# Designing a nanobody against virulence-associated protein 2

The target was virulence-associated protein 2 from Helicobacter typhlonius, possibly a single domain of it.

Target sequence: MKFGKTDNKRLKSIAFDLDTKALQEHYTKGDWHNAYNDIAAFLGKQHFTLSQGSVYDSTTKFSDRELGFLIETMSEELTWLPHCVKSIRGL

Starting nanobody, numbered sequentially along the chain: QVQLQESGGGLVQPGGSLRLSCAASGTIANSLRMGWYRQAPGKERELVASIFINGVTIYAESVEGRFTISRDNVKNTLYLQMNSLKPEDTAMYYCRDRSTNSWGQGTQVTVSS

Every structure and every effect on binding described here is a computed estimate, and none was measured.

## CDR2 and the loops facing the target's acidic helix

The first candidate changed S to K at position 50, in the nanobody's CDR2, and predicted binding was weaker than for the starting design. S50 had made no consistent contact with the target, and with lysine there the complex could not be modelled with confidence. A long, charged side chain may simply not have fitted where serine sat. The starting design remained the baseline.

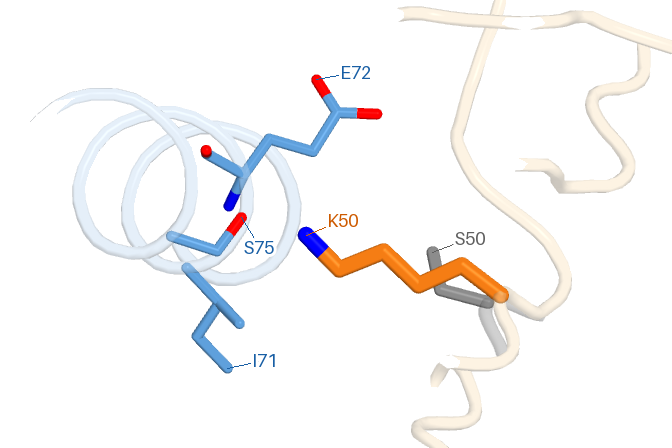
S to K at position 50, laid onto the earlier design's pose near target I71, E72 and S75, with the old side chain gray, the new one orange and target residues blue. The close-ups each come from a single predicted structure, whose polar contacts are dashed; the text counts only contacts that most of the models share.

The next candidate combined L to N at position 32 in CDR1 with R to S at position 98 in CDR3. Predicted binding became much stronger. L32 had rested against target H83, whereas N32 hydrogen-bonded to that histidine and lay against target P82. R98 had formed salt bridges with the target's helical glutamates E72 and E76, while S98 only grazed E76. The nanobody's R96 now paired with E76, and its I58 lost contact with target I71.

A polar partner may have suited H83 better, and R96 may have covered for the missing arginine, but neither mutation could be credited separately. Both were carried into the new baseline.

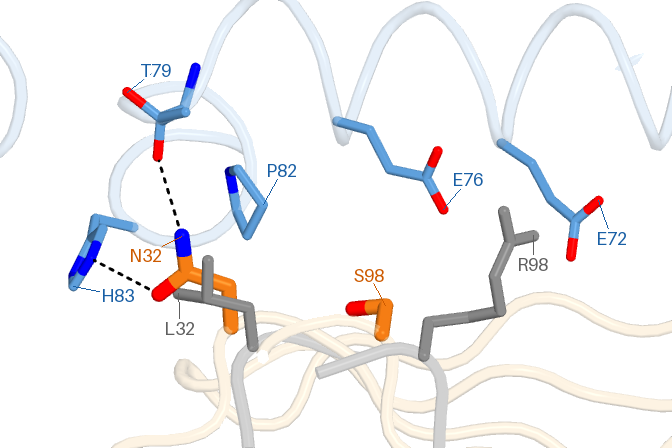
L to N at position 32 and R to S at position 98, with target E72, E76, T79, P82 and H83.

On this baseline, S to K at position 50 was tried again, and it weakened predicted binding sharply. As before, a serine without a steady partner gave way to a lysine that left the binding mode uncertain. Target E72 was nearby, but a complementary charge is of little use if the side chain carrying it cannot be accommodated, which may have been the case here.

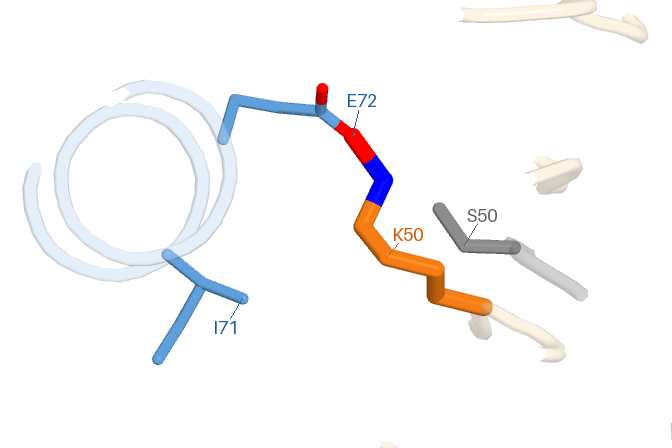
S to K at position 50, beside target I71 and E72.

Pairing N to S at position 32 with R to I at position 96, in CDR3, gave much weaker predicted binding. In the baseline, N32 had engaged target P82 and H83, and R96 had made a salt bridge to target E76. The candidate had no reliable docking arrangement. Serine has less reach than asparagine and isoleucine has no charge, so either mutation could have contributed.

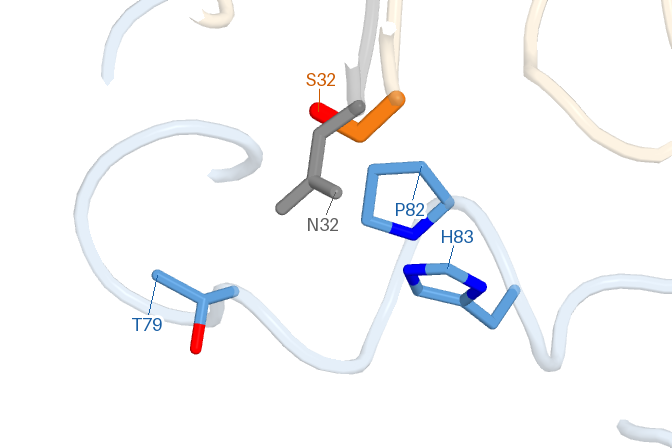
N to S at position 32, near target T79, P82 and H83.

Another candidate carried N to Q at position 32 together with F to L at position 52 in CDR2, and predicted binding fell a long way. Q32 kept the hydrogen bond to target H83 but no longer lay against P82. The ring of F52 had covered target S75, P82, V85 and I88, of which leucine reached only P82. The nanobody's R33 also lost its hydrogen bond to S75. Poorer coverage of this largely nonpolar patch was a plausible cause, although this candidate could not separate the two mutations.

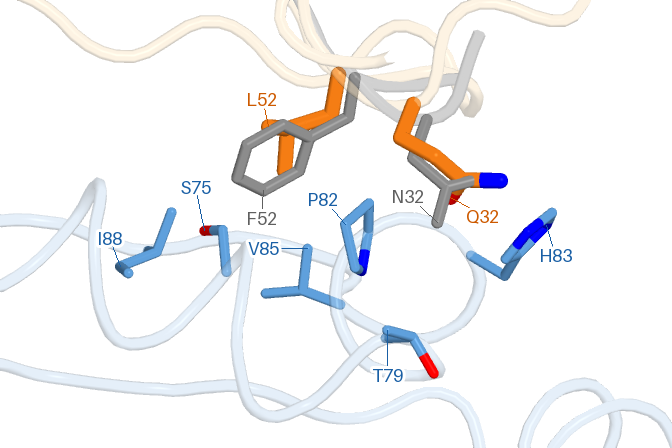
F to L at position 52 and N to Q at position 32, with target S75, T79, P82, H83, V85 and I88.

With S to H at position 98, predicted binding was far weaker. S98 had only brushed target E76, yet histidine left the complex without a trustworthy model. The contacts did not explain this. Size alone was an unconvincing reason, since the starting design had accommodated arginine here, though a rigid ring has fewer ways to avoid its neighbours than a flexible chain.

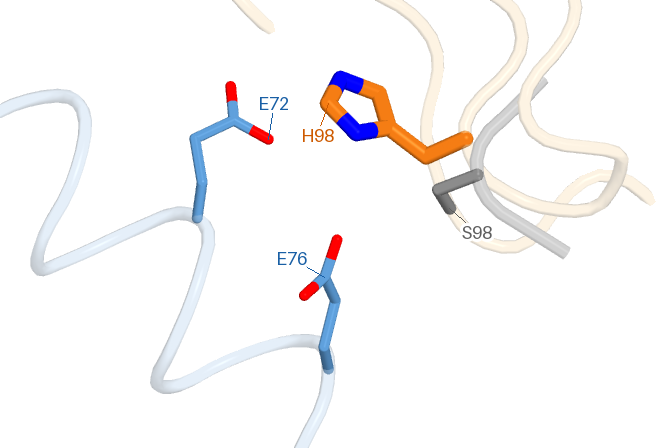
S to H at position 98, near target E72 and E76.

## The patch around target H83 and the charge at E76

Changing I to P at position 53, in CDR2, weakened predicted binding greatly. I53 had leaned against target P82 and H83, and the proline variant could not be placed confidently. Proline offers less nonpolar reach and restricts the backbone, so it may have both removed that contact and distorted the loop.

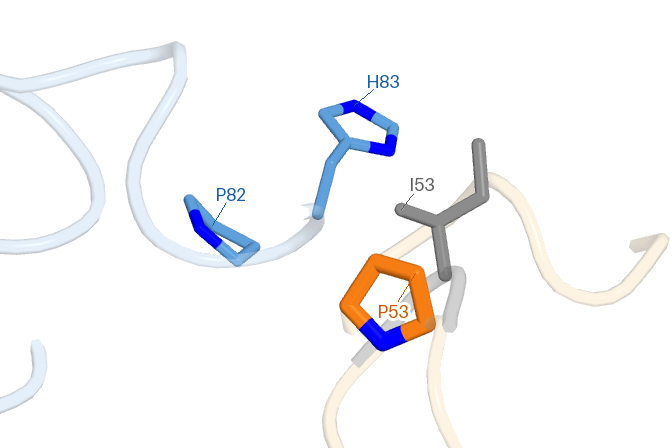
I to P at position 53, with target P82 and H83.

Predicted binding also weakened, though less severely, with R to A at position 96. The salt bridge from R96 to target E76 disappeared, and alanine found no lasting partner. Elsewhere, the nanobody's V56 gained contact with target S87 and its I58 with target I71, while its E46 came close to the like-charged target D64. The added packing apparently did not compensate for the poorer electrostatics.

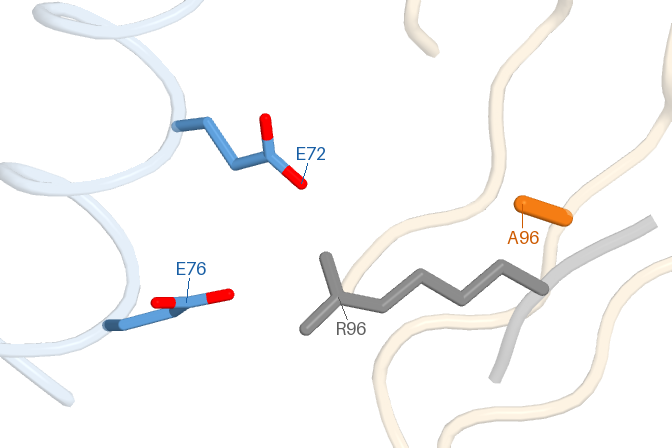
R to A at position 96, near target E72 and E76.

N to S at position 54, in CDR2, led to much weaker predicted binding. N54 had hydrogen-bonded to the target backbone at P82 and V85 while resting against H83. With serine, no dependable binding mode emerged. Backbone groups have little freedom to move toward a partner, and a short hydroxyl probably could not reproduce the reach and geometry of the asparagine amide.

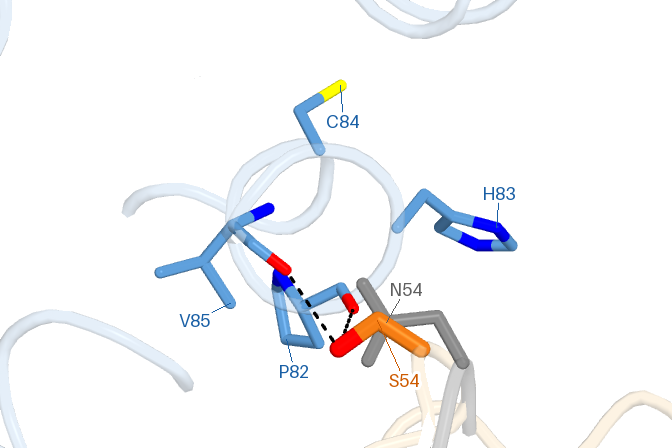
N to S at position 54, beside target P82, H83, C84 and V85.

The candidate with I to N at position 53 was predicted to bind far more weakly. Isoleucine's contact with target P82 and H83 gave way to an uncertain complex. Asparagine does not constrain the backbone as proline does, so the two results together suggested that the nonpolar side chain of I53 itself mattered.

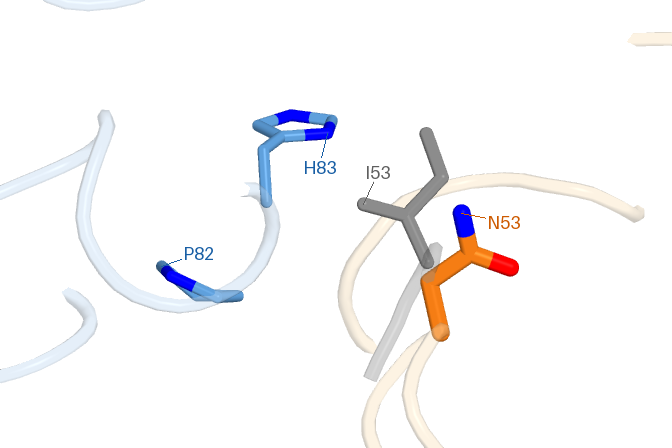
I to N at position 53, with target P82 and H83.

After N to G at position 32, predicted binding dropped steeply. Glycine had no side chain to hydrogen-bond with target H83 or lie against P82, and the nanobody's placement became unreliable. Added flexibility in CDR1 may have contributed too. None of these candidates displaced the baseline carrying N32 and S98.

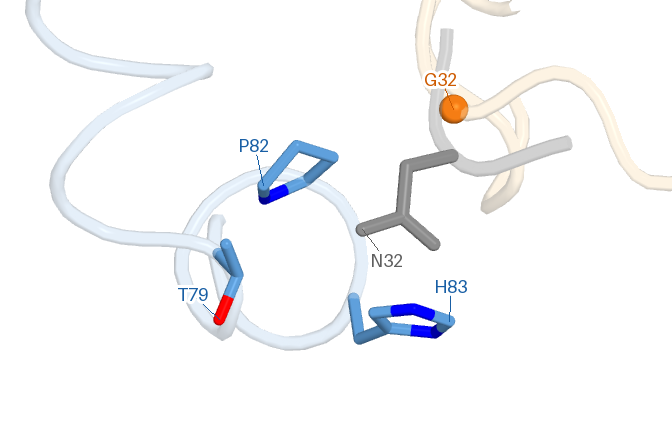
N to G at position 32, near target T79, P82 and H83.

## The target's helix and neighbouring strand

R to K at position 33, in CDR1, strengthened predicted binding. R33 had lain against target E72, formed salt bridges with E72 and E76, and hydrogen-bonded to S75. K33 kept the E76 salt bridge and the S75 hydrogen bond, settled against E76, and met E72 through a hydrogen bond to its backbone instead. The slimmer lysine may have fitted the helix better while preserving the charge, although the contacts did not clearly account for the gain. K33 joined the baseline.

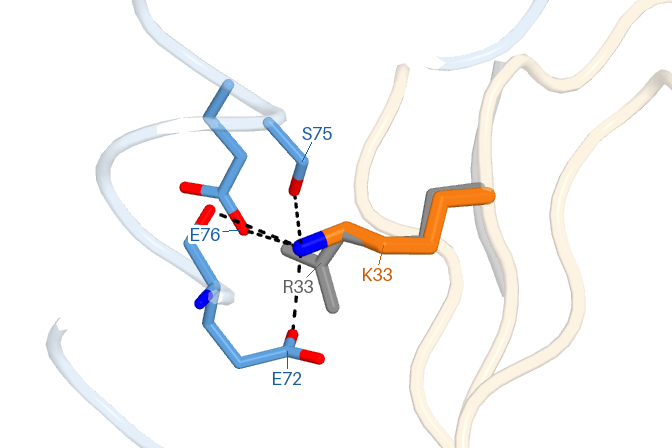
R to K at position 33, with target E72, S75 and E76.

The mutation I to W at position 58, in CDR2, made predicted binding stronger. I58 had touched only target I88. Tryptophan spread from L67 and I71 on the target's helix to I88, R89 and G90 on its strand. The nanobody's K33 lost its hydrogen bonds to S75 and the E72 backbone, but the broad indole ring probably buried enough nonpolar surface to outweigh that. W58 was carried forward.

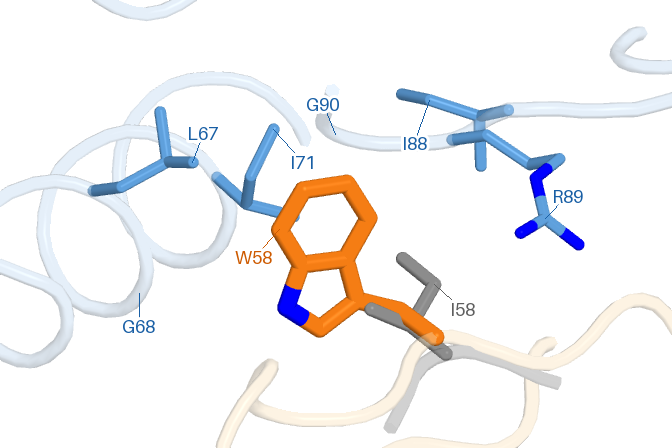
I to W at position 58, with target L67, G68, I71, I88, R89 and G90.

Much weaker predicted binding followed K to L at position 33. In this baseline, K33 had lain along target E72, S75 and E76 and formed salt bridges with both glutamates. Leucine retained only the packing against E72, and the nanobody's F52 lost touch with S75. Since arginine and lysine had both served here, positive charge on a long side chain seemed to be what this acidic surface required.

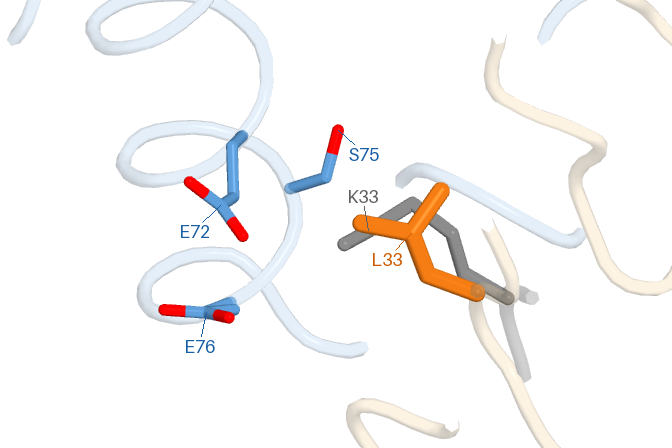
K to L at position 33, with target E72, S75 and E76.

## CDR2 against target P82 and V85

Made on its own, F to L at position 52 weakened predicted binding substantially. Leucine again reached only target P82, where phenylalanine had also covered S75, V85 and I88. The losses spread through the nanobody: N32 gave up a hydrogen bond to the backbone of target T79, K33 its packing against E76, and N54 its contact with H83. The aromatic ring thus appeared to help seat its neighbours, and its removal may have been enough to explain the earlier double mutant.

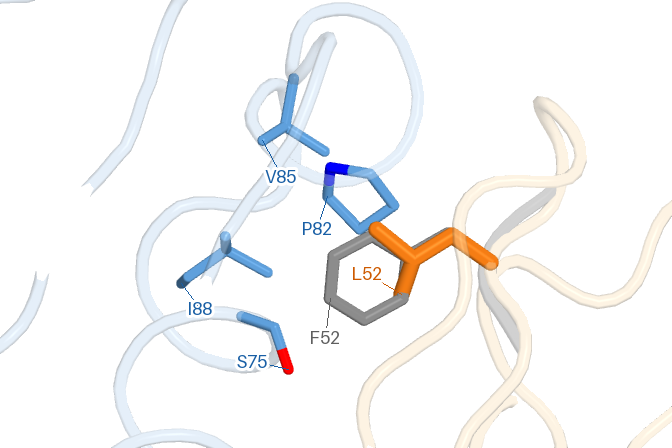
F to L at position 52, with target S75, P82, V85 and I88.

Combining I to L at position 53 with N to H at position 54 left predicted binding far weaker. I53 had lain against target P82 and H83, and N54 had hydrogen-bonded to the backbone of P82 and V85, but the candidate yielded no credible model of the complex. Leucine branches differently from isoleucine, and histidine presents its polar atoms differently from asparagine. Either might have disturbed the fit, and neither was tried alone.

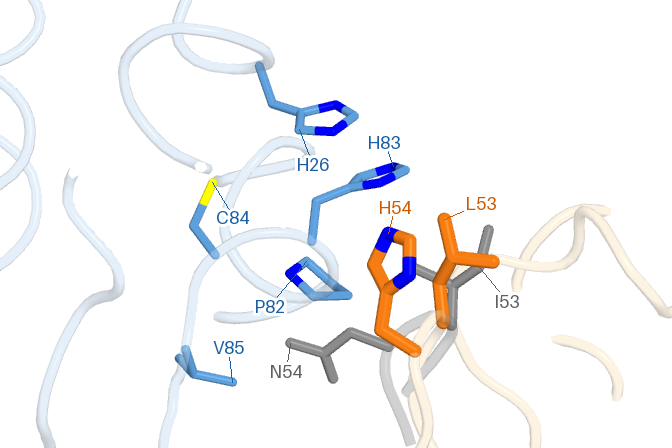
I to L at position 53 and N to H at position 54, laid onto the earlier design's pose near target H26, P82, H83, C84 and V85.

## What the target wants from a binder

The best design overall carried L to N at position 32, R to K at position 33, I to W at position 58 and R to S at position 98. Its interface was modelled confidently, and its predicted binding was much stronger than at the start.

Final sequence: QVQLQESGGGLVQPGGSLRLSCAASGTIANSNKMGWYRQAPGKERELVASIFINGVTWYAESVEGRFTISRDNVKNTLYLQMNSLKPEDTAMYYCRDSSTNSWGQGTQVTVSS

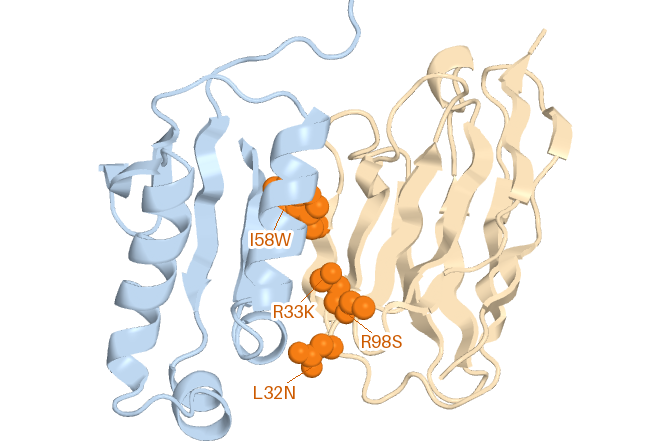
The whole final complex, with the target pale blue, the nanobody pale orange and the side chains that differ from the start as orange spheres.

The predictions favored positive charge opposite target E72 and E76, supplied by the nanobody's K33 and R96. They favored aromatic rings over the nonpolar surface, with the nanobody's F52 against target P82, V85 and I88, and its W58 spanning helix and strand. Around target P82 and H83, they favored a nonpolar isoleucine at nanobody position 53 and asparagines at 32 and 54, whose amides reached H83 and the exposed target backbone.

Serine suited nanobody position 50, where it hydrogen-bonded to target E72 in the final model. It also suited position 98, although its benefit over arginine was never isolated. Framework contacts, including nanobody Y37 with target E72, nanobody E61 with target R10 and K12, and nanobody E64 with target R89, were present at both start and finish but went untested.

For this nanobody, the predictions argued against removing the charge at 33 or 96, shrinking the ring at 52, shortening the side chain at 32 or 54, and placing lysine at 50, proline or asparagine at 53, or histidine at 98.